Researcher: How does the starting antibody Fv sit on its target, an aldehyde-activating protein from Pasteurellaceae?

Target: MKGKCLCGLVSISIPENKNVHACHCGNCVRWSGSPLFSLSYQQKLDISGEDFIQCYQSSEWAERAFCKKCGTHLYYHLLGTNNYELSAGLFCSENEFTLEQEIYIDSKPSFYYLGNNVPKLTEKEFLKTLGLI

Starting design: VH: QVQLQESGPGLVKPSQTLSLTCSFSGFSLSISDMGAGWIRQPSGKGLEWLAHIRSNDITYYNPSLKSRLTISKDTSKNQVSLKITSVTAADTAVYFCAHAKKREVVYRYWGQGTLVTVSS VL: DIQMTQSTSSLSASVGDRVTITCRASQSTLIDVNWYQQKPGKAVKLLIYYNSNLESGVPSRFSGSGSGTDYTLTISSLQQEDFATYFCQQAFMIRWTFGQGTKLEIK

Folding the sequences together gives this model.
């Protein structure tokens, strides 16, 4: 499946993936203006328009990428790994997505909630599933 | 093709600072999507990662050696350098520089290595 | 910190053999394992990146697999030029660690 930024200069191709998760952490909300809805990807990215990608290293171990022309948010990258969280909105023509889980629920702003009946992990619970604590 | 060449002093006395330089050809360090690192190998032993510098100038060091290491980049000379302070005989090794492409954590291109001996 | 262990330091095999070199991570987490070949007097060569991807120009007899804590490099039919030392490597959270190396000797 193929996702693209708003101006079309950047595109990313991945195998079909229906599983979306939502991150409510402060950095994701500040970056996206909303929870970050993402698709997990664990291989080398297949990118067109690499020259239009700008990265911001948001922590010692993370960077966030966006299109430098239109500002569309592309992905979060866990540095030192081949793990990416692709913005689900890049693939907005896909209509078979399922919300799988919510993470950082303990950091979620109080003004919204998602109506899906899915697992809701705190920061500590999520980090334990990754073996980070 | 990308090529890397290490240069260093060959022989260094204990307690001195070891300085190494890696020169790149076939690409430019001024391109914002490139990173480089240093790895060493004592005789008959395995590979030990020392340091890495990303294209955004953020640096990373082997925690066991961090206080003695400095990695730096000179994009005008297309070079990456490593300094190791207060050397001992344990720092005798072949020193390699290596290159990682944007977003990658794999060293795709390596230099041939340069031997550094720490001896009184 | 994630340590990579290659428990076999030396391995002997004949041309045409199927050879498997193993690497174990000290913890199961989000790692990707790369494999390198080192020959005396030559630059270190990348063989396999991100567990199973073959680097351009590397013969198809080389393959990689694994997940969790256990990773393997396989040579499906050993050739004379495959005499070398093989290292696994990971870089989780920008801390590169290498296995100790496995020296492959051809009879």
């Amino acid at each position: 499946m193929k996702g693209k930024c708003l101006c079309g200069l950047v595109s990313i191709s991945i195998p079909e993936n229906k599983n979306v998760h939502a991150c409510h952490c402060g950095n994701c909300v500040r970056w996206s203006g909303s929870p970050l809805f993402s698709l997990s990807y664990q291989q080398k990215l297949d990118i067109s328009g690499e020259d239009f990608i700008q990265c911001y290293q948001s922590s010692e171990w993370a960077e966030r990428a966006f299109c430098k022309k239109c500002g569309t948010h592309l992905y979060y990258h866990l540095l030192g790994t081949n793990n990416y969280e692709l913005s689900a909105g890049l693939f907005c023509s896909e209509n078979e997505f399922t919300l799988e889980q919510e993470i950082y629920i303990d950091s979620k702003p109080s003004f919204y909630y998602l109506g899906n009946n899915v697992p809701k992990l705190t920061e500590k619970e999520f980090l334990k599933t990754l073996g980070l604590i | 093709q990308v090529q890397l060449q290490e240069s260093g002093p060959g022989l260094v006395k204990p307690s001195q600072t070891l300085s190494l330089t890696c020169s790149f050809s076939g690409f430019s360090l001024s391109i914002s999507d490139m990173g480089a690192g240093w790895i060493r190998q004592p005789s008959g032993k395995g590979l030990e990662w020392l340091a890495h510098i990303r294209s955004n100038d953020i640096t990373y060091y082997n925690p066991s050696l961090k206080s003695r290491l400095t990695i730096s980049k000179d994009t005008s000379k297309n070079q990456v350098s490593l300094k190791i302070t207060s050397v001992t005989a344990a720092d005798t090794a072949v020193y390699f520089c290596a290159h990682a492409k944007k977003r990658e954590v794999v060293y795709r291109y390596w230099g041939q290595g340069t031997l550094v001996t720490v001896s009184s | 910190d994630i340590q990579m262990t290659q428990s076999t330091s030396s391995l002997s095999a004949s041309v045409g053999d199927r050879v498997t070199i193993t690497c174990r991570a000290s913890q199961s987490t989000l790692i990707d394992v790369n494999w390198y070949q080192q020959k005396p007097g030559k630059a270190v060569k990348l063989l396999i990146y991100y567990n199973s991807n073959l680097e351009s120009g590397v013969p198809s007899r080389f393959s990689g697999s694994g997940s969790g804590t256990d990773y393997t490099l396989t040579i499906s039919s050993l050739q004379q030029e495959d005499f070398a030392t093989y290292f696994c490597q990971q870089a989780f959270m920008i801390r590169w660690t290498f296995g100790q190396g496995t020296k492959l000797e051809i009879k």

Modeller: All structures and outcomes here are computed predictions, not assay results. H: and L: mark the binder's heavy and light chains, each numbered sequentially; target residues have no prefix.

H:Arg54, H:Asn56 and H:Tyr60 in CDR-H2 hydrogen-bond to Gln57, and H:Arg54 forms a salt bridge with Glu63. CDR-H3 pairs with Glu50, while the light chain covers Trp61, the stretch from Leu79 to Asn83, Leu130 and Leu132.

Researcher: Could H:Ile58→Val + L:Ser28→Gly + L:Phe92→Thr give a tighter hold?

Modeller: Yes, a tighter predicted hold, making this the parent for subsequent mutants. In CDR-L3, L:Thr92 keeps phenylalanine's contact with Thr81 but loses Leu132. H:Val58 only grazes Gln57, where isoleucine packed, and L:28 has no steady contact either way. Elsewhere, H:Arg103 gains a salt bridge with Glu63, L:Thr29 reaches Leu130 and L:Tyr50 reaches Gly80. Smaller side chains may let the interface resettle, though no replacement is isolated.

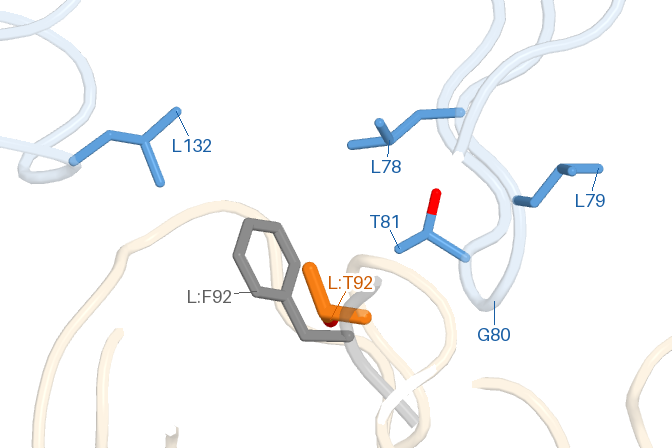
L:Phe92→Thr near Thr81 and Leu132, with the old side chain gray, the new orange and target residues blue. Here and below, any dashes link polar atoms that lie close in one sampled model; the text counts only contacts that most of the models share.

Researcher: How does H:Arg54→Lys + H:Arg103→Ser fare against that parent?

Modeller: Far worse, with no reliable pose predicted. Both arginines paired with Glu63. Lysine keeps the charge but lacks arginine's branched hydrogen-bonding tip, and serine has neither, which may explain it.

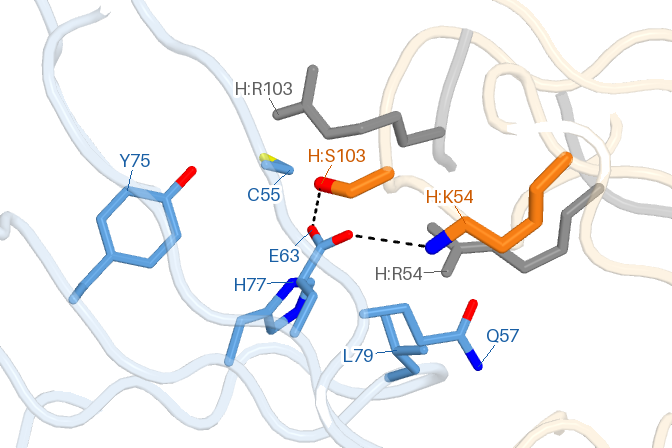
H:Arg54→Lys + H:Arg103→Ser near Cys55, Gln57 and Glu63.

Researcher: Is L:Leu30→Asp + L:Asp32→Glu + L:Met93→Leu better, worse or the same?

Modeller: Far worse in the prediction, and its placement is uncertain. In CDR-L1, L:Leu30 lay against Leu78 and Leu130, and L:Asp32 hydrogen-bonded to Asn83 and the Asn82 backbone; CDR-L3's L:Met93 touched Trp61. A charge among leucines is probably costly, and glutamate may overreach.

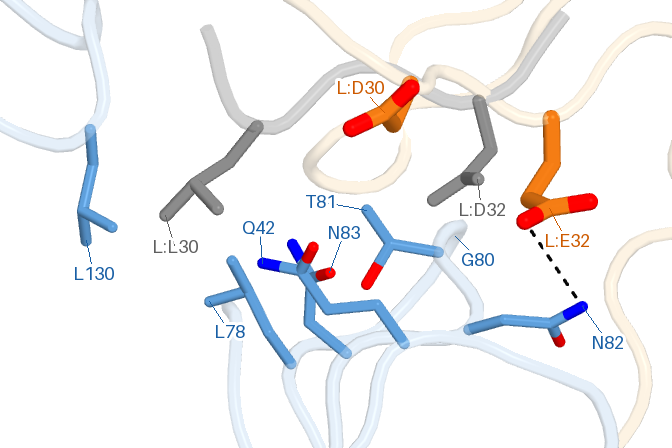
L:Leu30→Asp + L:Asp32→Glu near Leu78, Asn82, Asn83 and Leu130.

Researcher: Could H:Ser55→Tyr + L:Met93→Phe tighten the hold?

Modeller: Yes, the modelled hold tightens, and this becomes the parent. L:Phe93 keeps Trp61 and adds Leu78 and Leu132, suggesting that a ring fills this hydrophobic patch better. H:Tyr55 brushes Cys55 and Glu63, where serine had no steady contact, so either replacement could contribute. Meanwhile H:Val105 loses Gly80 and L:Leu30 loses Leu130.

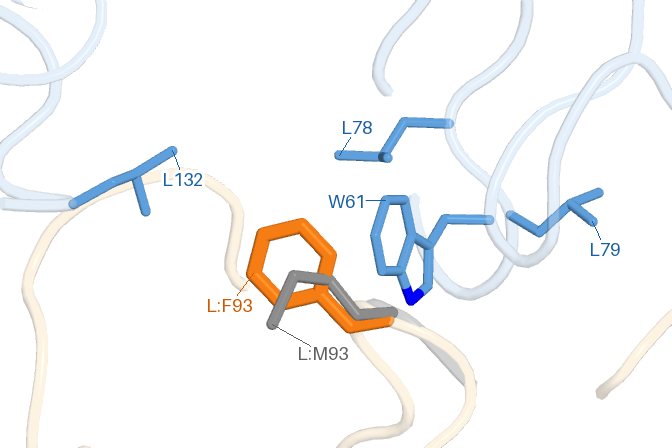
L:Met93→Phe among Trp61, Leu78, Leu79 and Leu132.

Researcher: How does L:Gly28→Ser + L:Ile94→Thr fare?

Modeller: It is predicted to fare better, and both replacements carry forward. Isoleucine rested against Leu79; L:Thr94 keeps that contact, adds Trp61 and hydrogen-bonds to the Glu60 backbone. Its hydroxyl seems the likelier explanation, since the restored L:Ser28 still has no steady contact, but the two changed together.

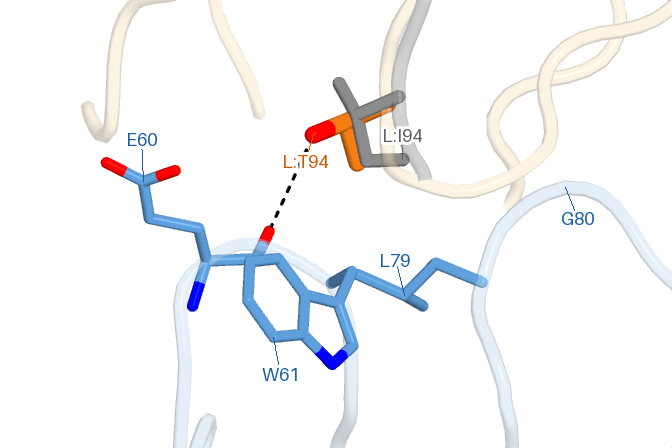
L:Ile94→Thr beside Glu60, Trp61 and Leu79.

Researcher: Is H:Arg54→His + L:Tyr50→Leu + L:Thr94→Trp better, worse or the same?

Modeller: Far worse as computed, without a dependable pose. Histidine may fall short of Glu63, leucine lacks the CDR-L2 ring that covered Gly80, Thr81 and Asn82, and tryptophan may crowd threonine's place beside Glu60.

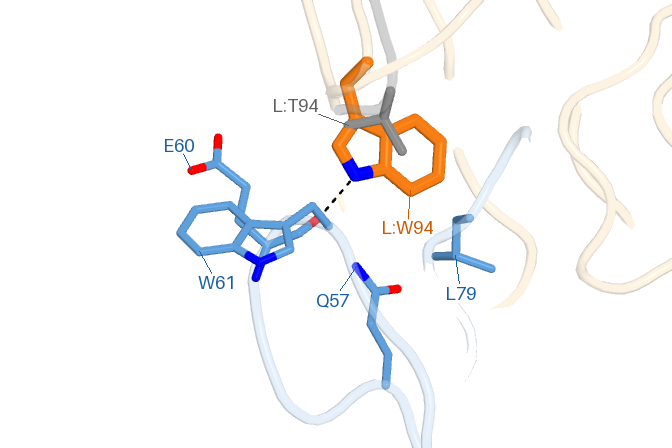
L:Thr94→Trp near Glu60, Trp61 and Leu79.

Researcher: Could H:Arg54→His + L:Tyr50→Asn hold more tightly?

Modeller: No, a far looser hold is expected, and no pose is convincing. L:Thr94 is intact here, so disturbing the arginine's polar contacts and the tyrosine's packing together appears sufficient.

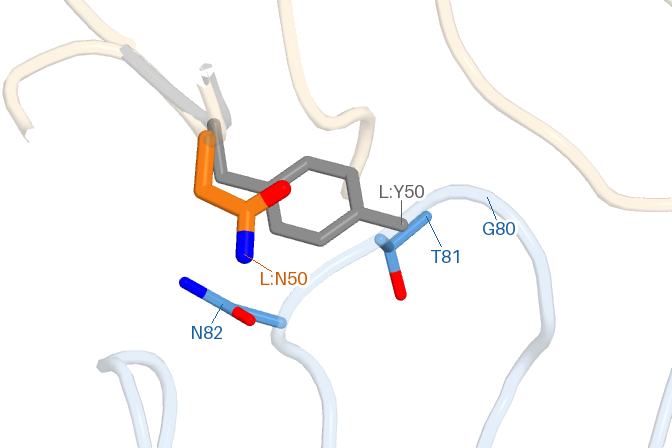
L:Tyr50→Asn overlaid on the parent's pose, beside Gly80, Thr81 and Asn82.

Researcher: How does H:Arg54→His + H:Asn56→Ser + L:Ala91→Thr compare?

Modeller: It fares far worse in the model, which cannot place it confidently. Both heavy-chain residues hydrogen-bonded to Gln57, and shorter ones may miss it. L:Ala91 only skimmed Leu79 and Gly80, though threonine could crowd them.

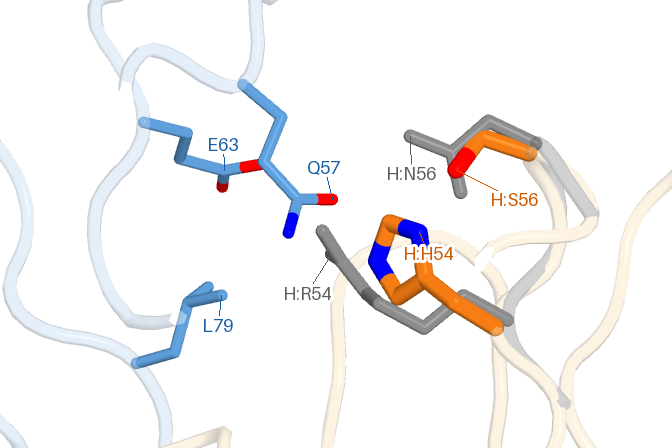
H:Arg54→His + H:Asn56→Ser overlaid on the parent's pose, near Gln57, Glu63 and Leu79.

Researcher: Is H:Val58→Ala + L:Tyr49→Lys better, worse or the same?

Modeller: Worse, by prediction. H:Ala58 grazes Gln57 much as valine did. The framework residue L:Tyr49 hydrogen-bonded to Lys44, whereas lysine makes no steady contact. The lost bond, perhaps with repulsion between like charges, could account for it.

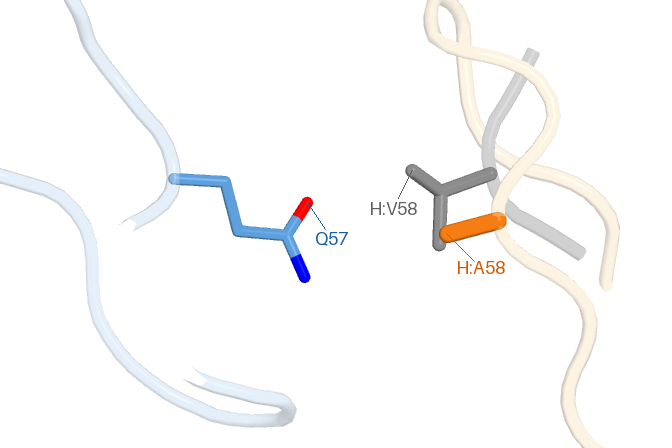
H:Val58→Ala beside Gln57.

Researcher: Could H:Asn56→His + L:Tyr50→Ala strengthen the hold?

Modeller: No, the predicted hold is far looser and the pose unresolved. Alanine probably cannot cover Gly80 through Asn82 as tyrosine did, and histidine may not reproduce asparagine's bond to Gln57.

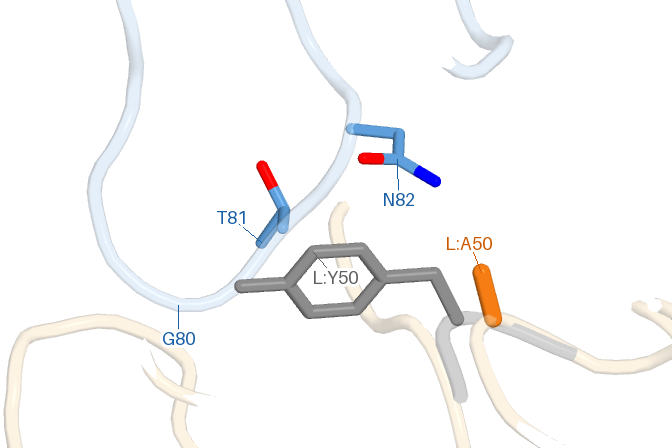
L:Tyr50→Ala beside Gly80, Thr81 and Asn82.

Researcher: How does L:Thr29→Trp + L:Leu30→Trp fare?

Modeller: Far worse, as modelled. L:Trp29 retains the packing and hydrogen bond with Leu130 and adds Leu132. L:Trp30 keeps Leu78 and trades Leu132 for Asn83 and Leu130. These contacts do not explain the drop.

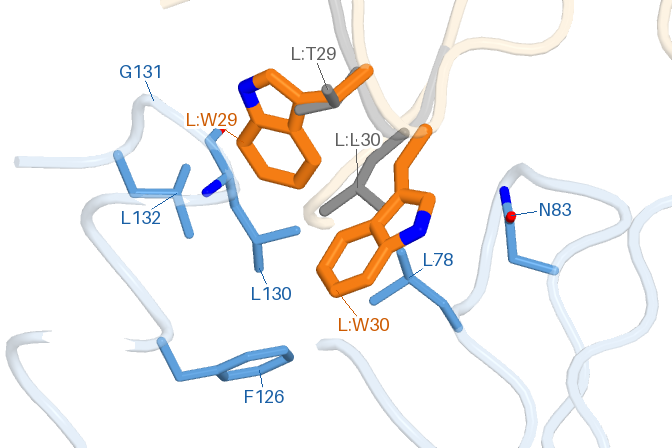
L:Thr29→Trp + L:Leu30→Trp near Leu78, Asn83, Leu130 and Leu132.

Researcher: Is H:Asn56→Ser + L:Tyr50→Lys better, worse or the same?

Modeller: Far worse in the calculation, with no trustworthy placement. Again a Gln57 partner and the ring over Gly80 through Asn82 change together. Serine may be too short, and flexible, charged lysine a poor substitute for a flat surface.

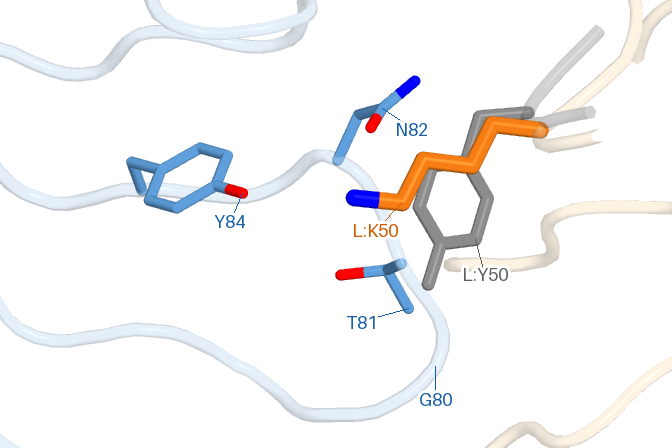
L:Tyr50→Lys near Gly80, Thr81, Asn82 and Tyr84.

Researcher: Could H:Tyr60→Arg + L:Thr29→Leu + L:Thr94→Phe give a tighter hold?

Modeller: No, a far looser one is predicted, with the pose in doubt. H:Tyr60 bonded to Gln57 and, like L:Thr94, to the Glu60 backbone, while L:Thr29 bonded to the Leu130 backbone. Removing the hydroxyls around Glu60 plausibly contributes.

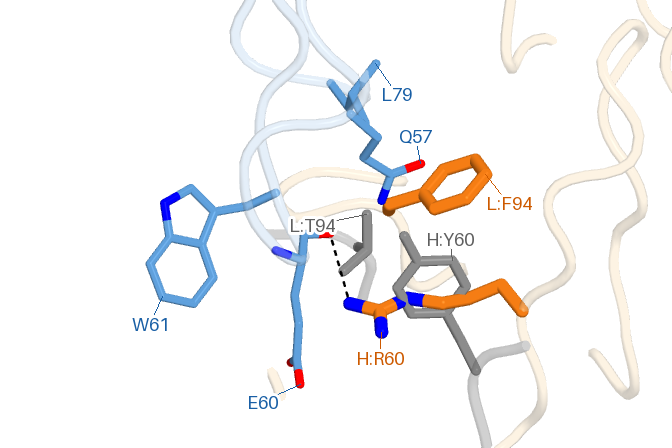
H:Tyr60→Arg + L:Thr94→Phe near Gln57, Glu60 and Trp61.

Researcher: How does H:Arg54→Glu + L:Thr29→Tyr fare?

Modeller: It is computed to fare far worse, and no clear pose emerges. Glutamate would probably repel Glu63, arginine's former partner. The effect of a larger side chain where L:Thr29 met Leu130 cannot be separated from that.

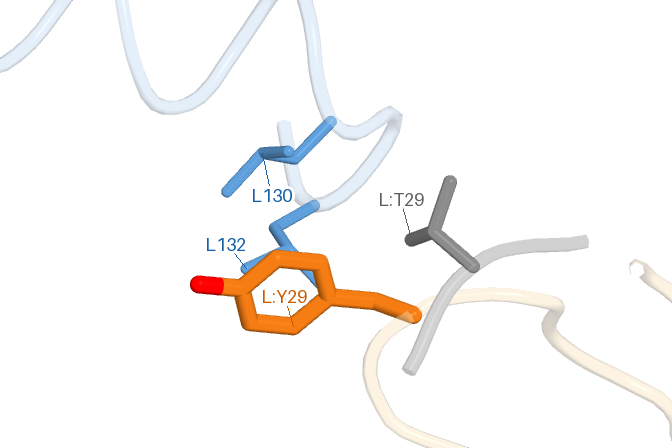
L:Thr29→Tyr overlaid on the parent's pose, beside Leu130 and Leu132.

Researcher: Is H:Arg103→Leu + L:Gln27→Leu better, worse or the same?

Modeller: Far worse, according to the prediction. In CDR-H3, H:Leu103 lies against Glu50 and Ile53, whereas arginine met Cys55. L:Leu27 loses glutamine's faint touch on Leu132. H:Val58 now packs against Gln57, but H:Arg54 and H:Asn56 lose their hydrogen bonds to it, suggesting that the disturbance spreads to CDR-H2.

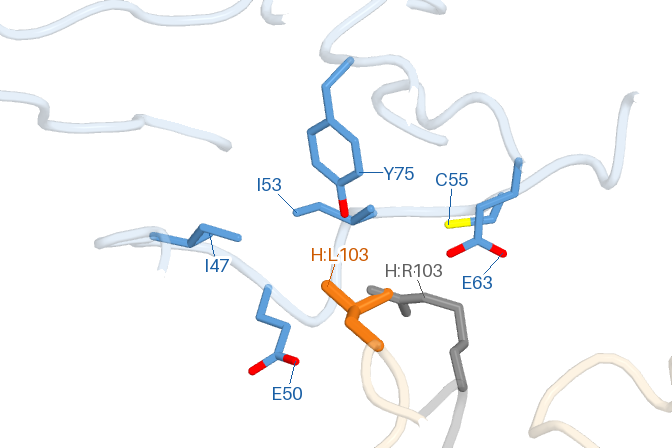
H:Arg103→Leu near Glu50, Ile53 and Cys55.

Researcher: Could L:Thr29→Leu + L:Asp32→Tyr + L:Thr92→Gln tighten the hold?

Modeller: No, the expected hold is far looser, without a credible pose. L:Asp32 bonded to Asn83 and the Asn82 backbone, L:Thr92 touched Thr81, and L:Thr29 held Leu130. Larger side chains may not fit this arrangement.

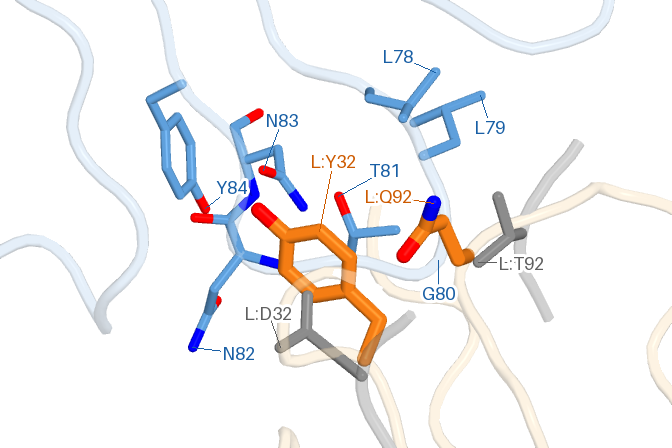
L:Asp32→Tyr + L:Thr92→Gln overlaid on the parent's pose, near Thr81, Asn82 and Asn83.

Researcher: How does L:Thr92→Phe + L:Phe93→Met fare?

Modeller: It is predicted to fare worse. Both are starting residues: L:Phe92 meets Leu78 and Leu132 instead of Thr81, and L:Met93 keeps only Trp61. L:Leu30 gains Asn83 but loses Leu132. The ring seems better placed at L:93, where it spans Trp61 and both leucines.

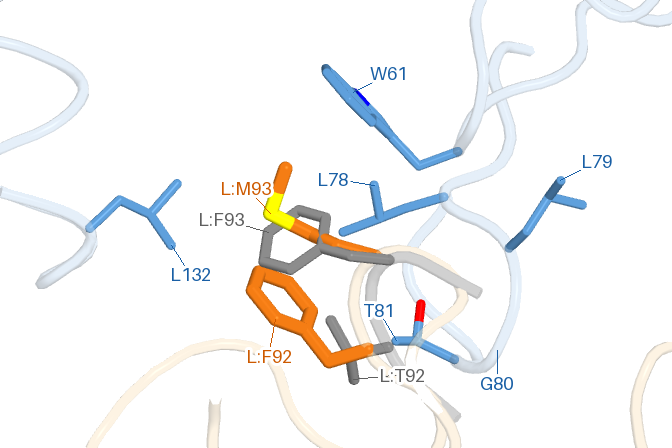
L:Thr92→Phe + L:Phe93→Met near Trp61, Leu78, Thr81 and Leu132.

Researcher: Which design ranks best overall?

Modeller: The parent carrying H:Ser55→Tyr + H:Ile58→Val + L:Phe92→Thr + L:Met93→Phe + L:Ile94→Thr. Its predicted binding is far better than the starting design's, and its interface is modelled confidently.

Final design: VH: QVQLQESGPGLVKPSQTLSLTCSFSGFSLSISDMGAGWIRQPSGKGLEWLAHIRYNDVTYYNPSLKSRLTISKDTSKNQVSLKITSVTAADTAVYFCAHAKKREVVYRYWGQGTLVTVSS VL: DIQMTQSTSSLSASVGDRVTITCRASQSTLIDVNWYQQKPGKAVKLLIYYNSNLESGVPSRFSGSGSGTDYTLTISSLQQEDFATYFCQQATFTRWTFGQGTKLEIK

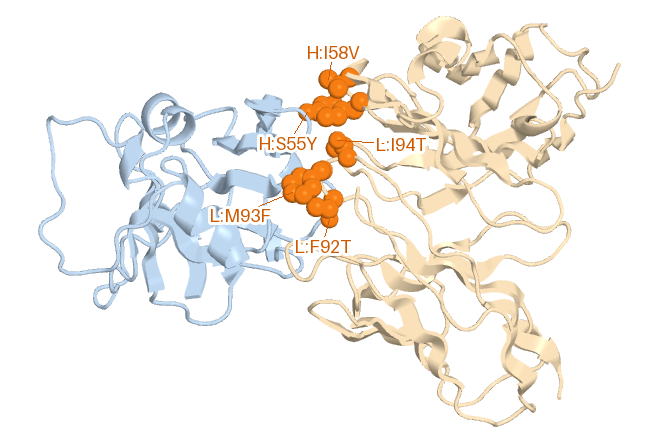
The final complex, with the target pale blue, the binder pale orange and side chains differing from the start as orange spheres.

Researcher: What does this target want from a binder?

Modeller: The predictions favor polar partners around Gln57, Glu60 and Glu63: arginine at H:54 for the salt bridge, asparagine at H:56, and hydroxyl-bearing H:Tyr60 and L:Thr94, with H:Arg103 alongside at Cys55. For Trp61, Leu78 and Leu132, they favor an aromatic ring at L:93 supported by L:Leu30. Along Gly80 through Asn83, they favor flat L:Tyr50 with compact L:Asp32 and L:Thr92, while L:Thr29 holds Leu130 and L:Tyr49 bonds to Lys44.

They disfavor shortening the Gln57 partners, placing like charges near Glu63 or Lys44, putting charge against the leucines, removing the L:50 ring, and adding bulk in CDR-L1 or at L:94. Every mutant combines replacements, so these preferences for individual positions remain inferences.